# Mutations in a minibinder designed against Cas2

The target was the CRISPR-associated endoribonuclease Cas2 from Bacteria candidate phyla.

Target sequence: MIIVSYDFHNDKTRRHFAKLMEQYGERVQYSVFLIKNSPRILRIMILEIDLKFKTKIKKTDSVYIFKLCNGCQEKVARYGSATHAEELVVYLN

Starting binder sequence: DDDDDDEELFRKNGLLIKVEIIFITKNGTITIPTTFPFKKKNPSLDEVVEQLKKVAKASLKKYRASQ

Computed backbone of the complex, before any changes:
């Protein structure tokens, strides 16, 4: 599961970032999106954020991407579909 | 052997979330692997998001202190 949480001081930048996030996933909170759990989509999204928003992100701004380690736990975590958000490495080691 | 047993054990003892937190900053991207326990067996999405935000702030603070 991939979750994006962001905080931009500038309203225009925030709106543009939200519009970009709508191309990758669904809004679940005002400034939080759920992104499809795909390594390819994640890589493309990060690249596009870097290309379009790197110069617009100020020191007071934040973009957090939470990549729950679903890919590395596919073989061990047997309690649901791979589309579930929580990465469940809890008892692996 | 049953999937129910694995699921019950995991949910009974809480949830340990392993996450890579990616911070996109003006100066580049910072990736911090972290693991945090979640006491509830079946937290709501809102609860998970709130905990993730708290963990992210703490992880960034710890990362900066180690620099």

All structures and changes in binding described here were predicted by computation, and none was measured.

(1) When L16F+E20D was applied to the starting design, the first baseline, predicted binding weakened. In the binder's first strand, Leu16 had made no lasting target contact, and phenylalanine there only grazed target Cys72. Binder Asp20, one methylene shorter than glutamate, kept the backbone hydrogen bond to target Lys67. These contacts did not explain the loss or assign it to either mutation, and the pair was dropped.

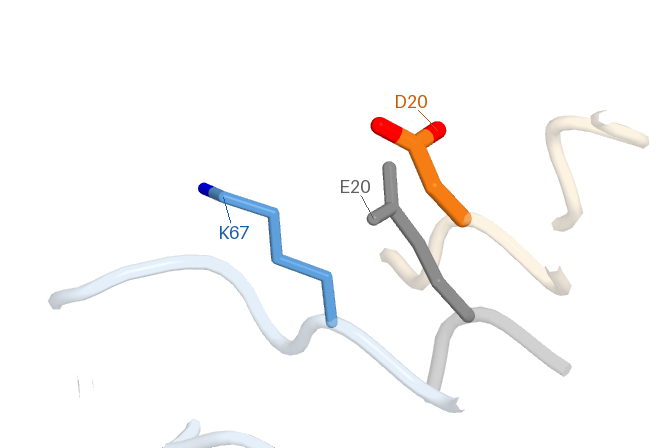
E20D beside target Lys67, with the old side chain in gray, the new one in orange and the target in blue. The close-ups each come from a single predicted structure, whose polar contacts are dashed; the discussion ignores those that don't recur across predictions.

(2) For K18R+E50K, the predicted direction of binding was essentially flat. Binder Arg18 preserved both the positive charge of lysine and its backbone hydrogen bond to target Cys69. In the binder's second helix, the charge reversal at position 50 removed only a marginal contact with target Gln29. Little had changed at the interface, and the baseline stood.

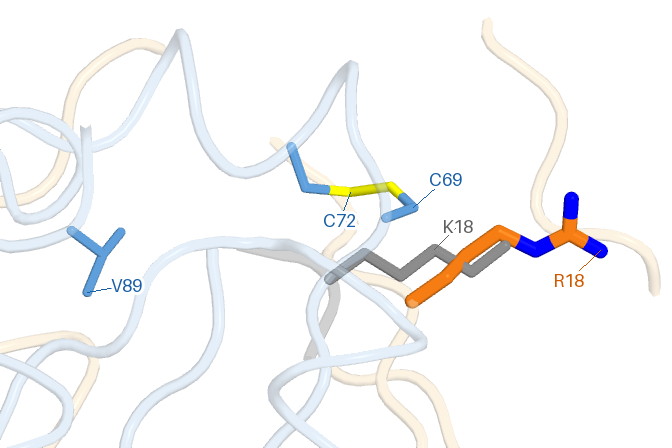
K18R with target Cys69, Cys72 and Val89.

(3) Predicted affinity for the E20D variant went down. This mutation was therefore unfavorable even without L16F, although the main chain of binder residue 20 still bonded to target Lys67. Aspartate generally suits a β-strand less well than glutamate, so it may have destabilized the conformation needed for pairing with the target. Glu20 was retained.

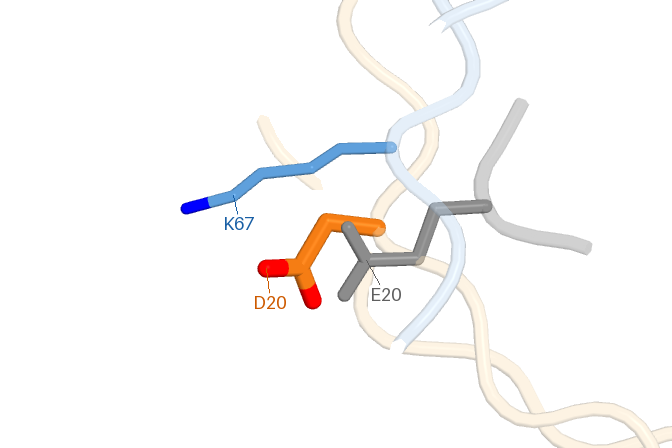
E20D on the binder's first strand, with target Lys67.

(4) With L52Y in place, modelled binding weakened sharply. Leu52, in the binder's second helix, had rested against Phe66 on a target strand. The variant could not be placed reliably on the target, leaving its contacts unknown. A plausible reading was that the larger ring and its polar hydroxyl did not fit a nonpolar space suited to leucine. The mutation was discarded.

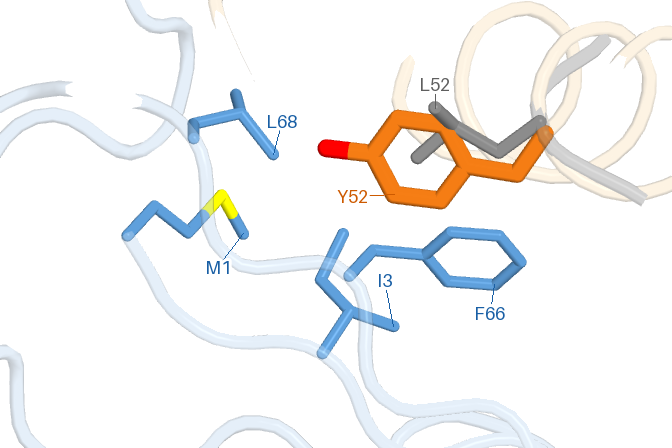
L52Y, with the variant laid onto the earlier design's pose, among target Met1, Ile3, Phe66 and Leu68.

(5) The net effect of I17S on predicted binding was negligible. Binder Ile17 had lain against target Leu68, whereas the small, polar serine met target Cys72, and binder Val19 lost its packing against target Lys67. The hydrophobic contact at this end of the strand thus appeared dispensable, or was offset by the new one. The baseline kept Ile17.

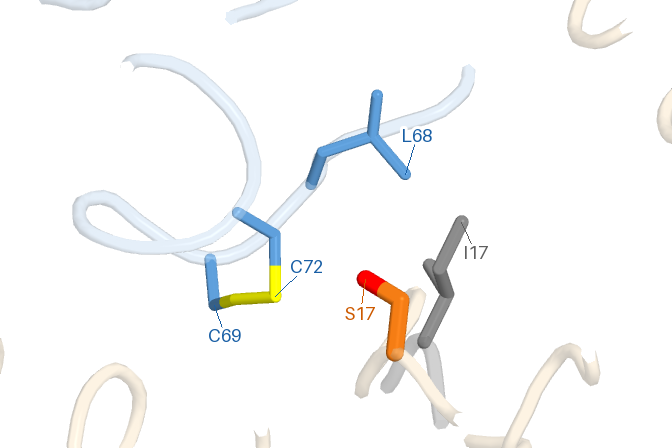
I17S near target Leu68, Cys69 and Cys72, with the old binder laid onto the new pose.

(6) Computed affinity for the E7F variant stayed about the same. Position 7 lay in a loop near the binder's acidic amino terminus, and neither glutamate nor phenylalanine engaged the target consistently. The binder shifted its placement, but the added aromatic surface found no partner on the target. The mutation was not kept.

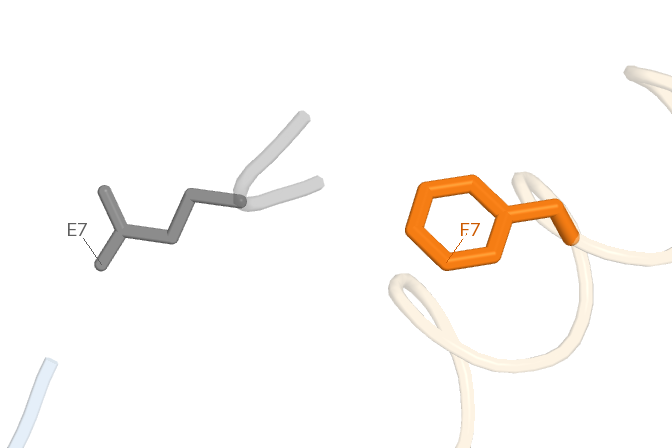
E7F, with the old binder laid onto the new pose and no target residue near enough to draw.

(7) When L16F+E50R was introduced, predicted binding weakened. Binder Phe16 again only brushed target Cys72, while binder Arg50 gave up the faint contact of glutamate with target Gln29. The earlier tolerance of lysine at position 50 cast some suspicion on Phe16, but neither mutation was tested alone, and such slight contacts offered no clear cause. Both were set aside.

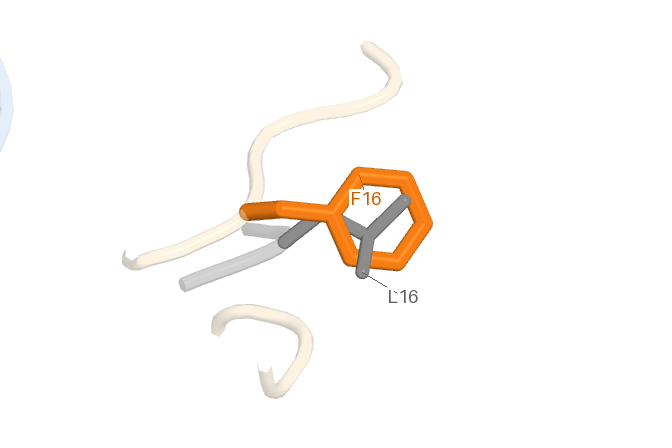
L16F, with the old binder superposed on the new pose and no target residue within drawing range.

(8) For K53M, predicted binding moved neither clearly up nor down. Lys53, in the binder's second helix, had donated a hydrogen bond to target Gln29. Methionine could not do so and settled against the rings of target Tyr64 and Phe66. A polar interaction had apparently been traded for nonpolar packing of similar worth, and the baseline was unchanged.

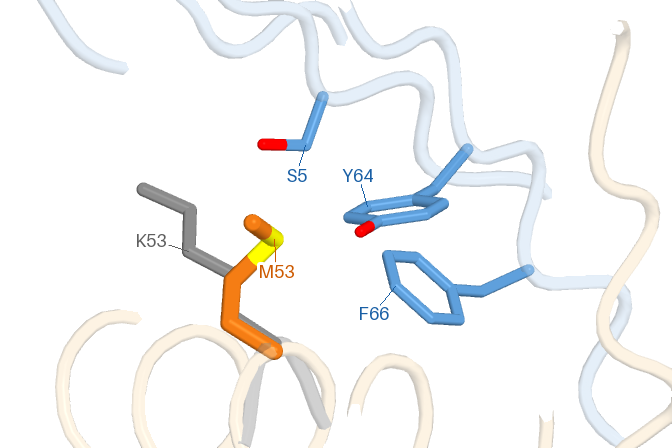
K53M with target Ser5, Tyr64 and Phe66, the old binder laid onto the new pose.

(9) Predicted affinity for the V49I variant went up. From the binder's second helix, Val49 had contacted Ile3 and Val32 on the target's strands. Isoleucine held both contacts and also reached target Gln29. Its extra carbon probably filled spare room against the sheet while preserving the branched, hydrophobic character of valine. V49I was carried forward in the new baseline.

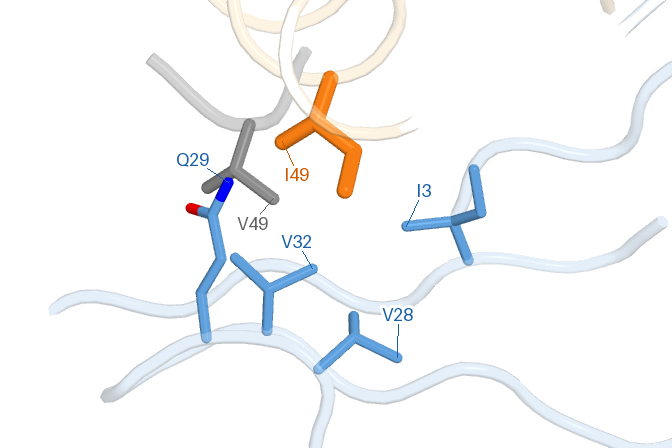
V49I with target Ile3, Val28, Gln29 and Val32.

(10) When V48I was added to this baseline, expected binding persisted largely unchanged. Binder Val48 had sat against target Val76, but with isoleucine the binder shifted and the side chain only skimmed target Leu68. The substitution that had helped one residue along the helix apparently found no comparable space to fill here. Val48 stayed.

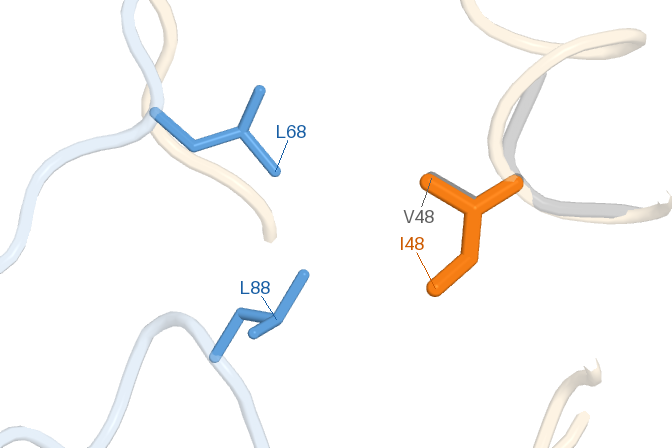
V48I near target Leu68 and Leu88, with the old binder laid onto the new pose.

(11) The net effect of I22M+S44A on modelled binding was close to none. In the binder's strand, Met22 reproduced the packing of isoleucine against target Ile46 and Ile65, along with the backbone hydrogen bond to the latter. In a binder loop, Ala44 made looser contact with target Tyr79 than serine had. One nonpolar side chain seemed able to stand in for another at position 22, but neither mutation was adopted.

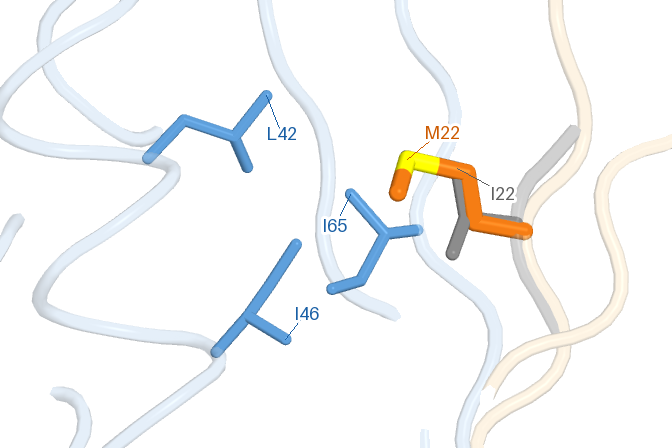
I22M with target Leu42, Ile46 and Ile65.

(12) Predicted affinity for the I24M variant remained about level. Binder Ile24 had nestled among target Ile49, Val63 and Ile65 and formed a backbone hydrogen bond with Val63. Methionine kept all of these and extended to target Ile46 and Asp50. The wider reach may have been offset by the cost of ordering a more flexible side chain, and the baseline kept isoleucine.

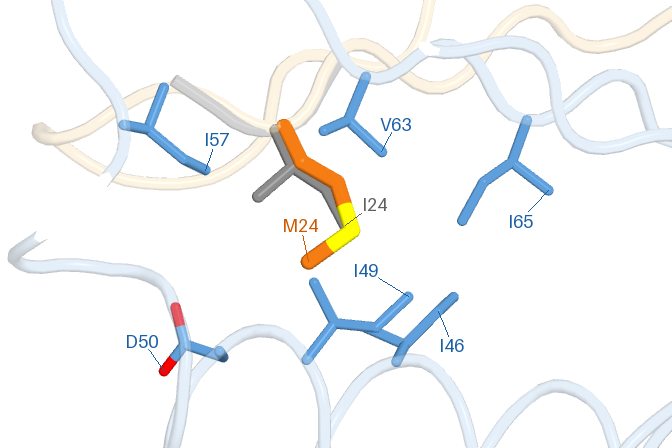
I24M among target Ile46, Ile49, Asp50, Ile57, Val63 and Ile65.

(13) When S44A was applied alone, computed binding held roughly steady. Binder Ser44 had leaned on target Tyr79, and alanine, lacking the hydroxyl, made no persistent target contact in this variant. That loop contact therefore seemed to contribute little. The baseline remained as it was.

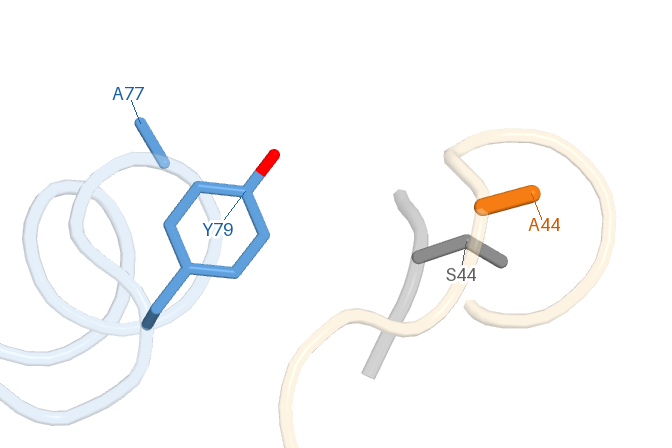
S44A with target Ala77 and Tyr79.

(14) For V19Q, the predicted direction of binding was steeply downward. Binder Val19 had packed along target Phe66, Lys67 and Leu68, between two binder residues that hydrogen-bonded to the target backbone. No dependable bound arrangement emerged for the variant. Glutamine presumably brought a longer, polar side chain into a greasy site where its amide lacked partners, while sacrificing the strand preference of valine. Val19 was retained.

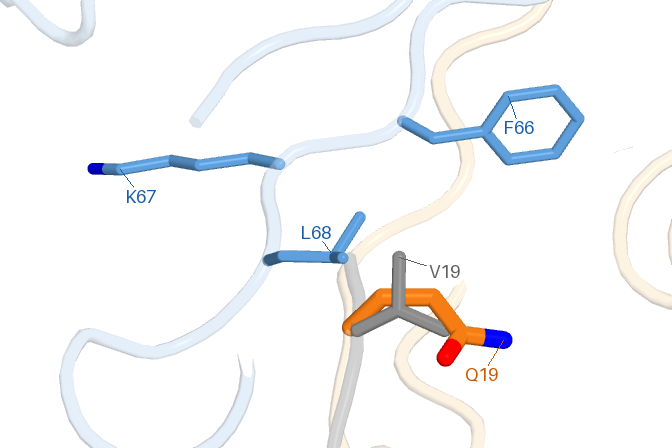
V19Q with target Phe66, Lys67 and Leu68.

(15) Predicted affinity for the E20Y+K53Q variant fell greatly. Binder Tyr20 kept the backbone bond to target Lys67 and added packing against target Glu87. Binder Lys53, by now only loosely touching target Ser5, Gln29, Val32 and Phe66, gave way to a glutamine that hydrogen-bonded to Ser5. Elsewhere, binder Ile24 lost its packing against target Ile65, suggesting that the new contacts came at the expense of the strand's seating. Neither mutation could be singled out, and both were dropped.

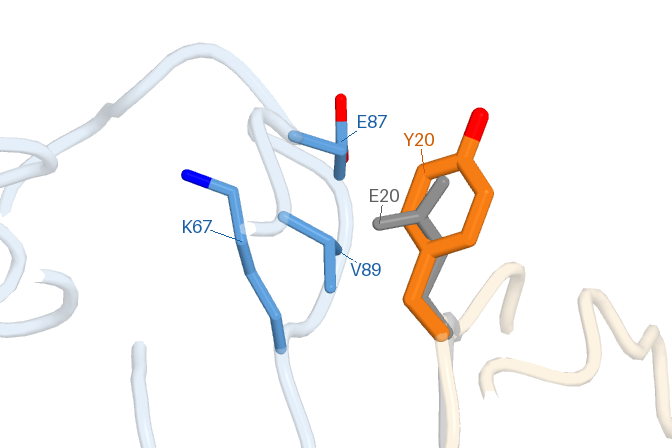
E20Y with target Lys67, Glu87 and Val89.

(16) When K26M was introduced, modelled binding strengthened. In the loop after the binder's first strand, Lys26 had made only glancing contact with target Lys54, Ile57 and Lys59. Methionine packed against target Lys59. Removing a positive charge beside this lysine-rich patch may have relieved repulsion and allowed a nonpolar side chain to lie along the hydrocarbon part of a lysine. K26M joined V49I in the baseline.

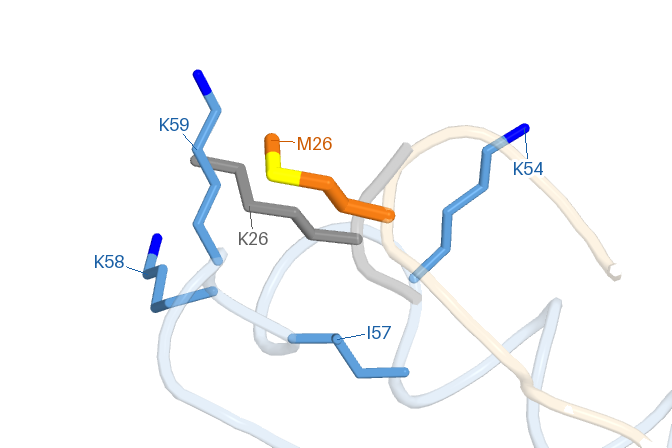
K26M with target Lys54, Ile57, Lys58 and Lys59.

(17) For K18H+F38M, the predicted direction of binding was upward. Binder His18 retained the backbone hydrogen bond and packing that lysine had made with target Cys69, and gained packing against target Cys72. Binder loop residue 38 had no regular target contact as either phenylalanine or methionine. The compact imidazole ring offered the more visible explanation, but an effect of Met38 within the binder could not be excluded. Both mutations entered the baseline.

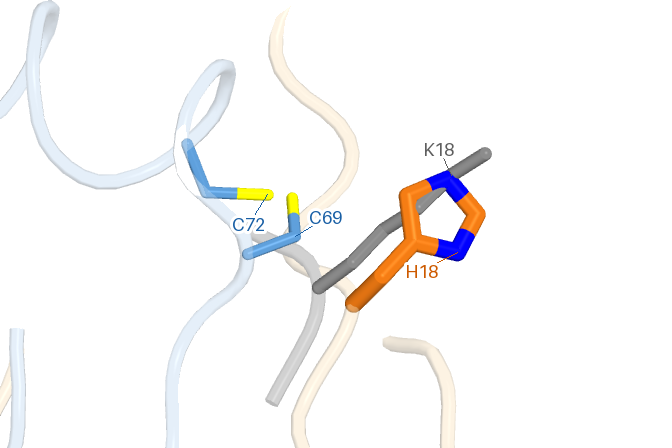
K18H with target Cys69 and Cys72.

(18) Expected affinity for the A56G variant went down. The methyl group of Ala56, in the binder's second helix, had fitted against target Tyr64 and Phe66, and glycine scarcely reached either ring. The lost packing probably mattered, perhaps together with the tendency of glycine to loosen a helix. Ala56 was kept.

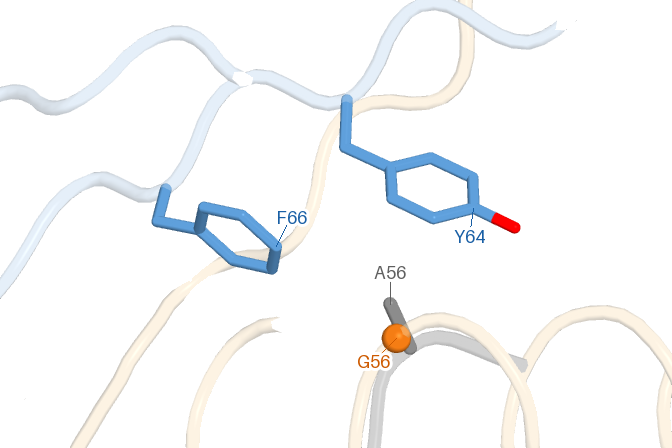
A56G with target Tyr64 and Phe66.

The best design overall carried K18H+K26M+F38M+V49I. It was predicted to bind far better than the starting design, and its interface was modelled with confidence.

Final binder sequence: DDDDDDEELFRKNGLLIHVEIIFITMNGTITIPTTFPMKKKNPSLDEVIEQLKKVAKASLKKYRASQ

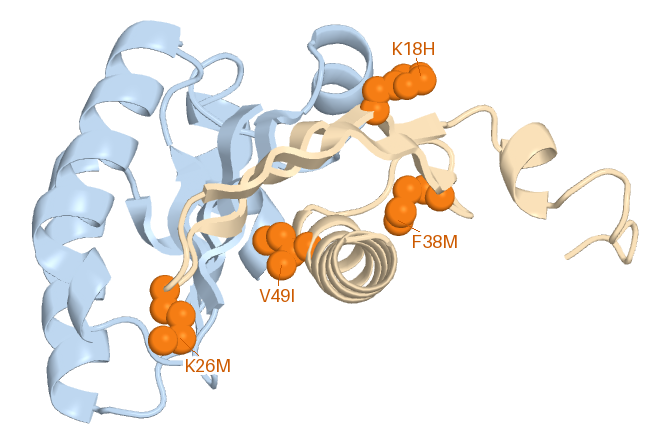
The whole final complex, with the target in pale blue, the binder in pale orange and the side chains that differ from the start as orange spheres.

The predictions favored a binder that paired a strand with the target's sheet and covered the adjoining hydrophobic surface with a helix. Binder residues 18, 20, 22 and 24 made backbone hydrogen bonds to target Cys69, Lys67, Ile65 and Val63, respectively. Along that strand, binder Val19, Ile21, Ile22, Phe23 and Ile24 supplied nonpolar packing, with methionine tolerated at 22 and 24. On the binder's helix, the preferred side chains were nonpolar and closely sized: isoleucine at 49 against target Ile3, Gln29 and Val32, leucine at 52 against target Phe66 and Leu68, and alanine at 56 against target Tyr64 and Phe66. At the margins, the predictions favored methionine over lysine at binder position 26, beside the target's lysines, and histidine at 18 when accompanied by methionine at 38.

The changes most strongly disfavored in the binder were polar glutamine at 19, bulky tyrosine at 52 and the pair E20Y+K53Q. The predictions also weighed against aspartate at 20, glycine at 56 and the pair L16F+E50R, while the single mutations at 7, 17, 44, 48 and 53 made little difference. Added contacts did not by themselves ensure a predicted gain, and the favored variants extended the packing modestly while leaving the paired strand and its hydrophobic neighbors intact.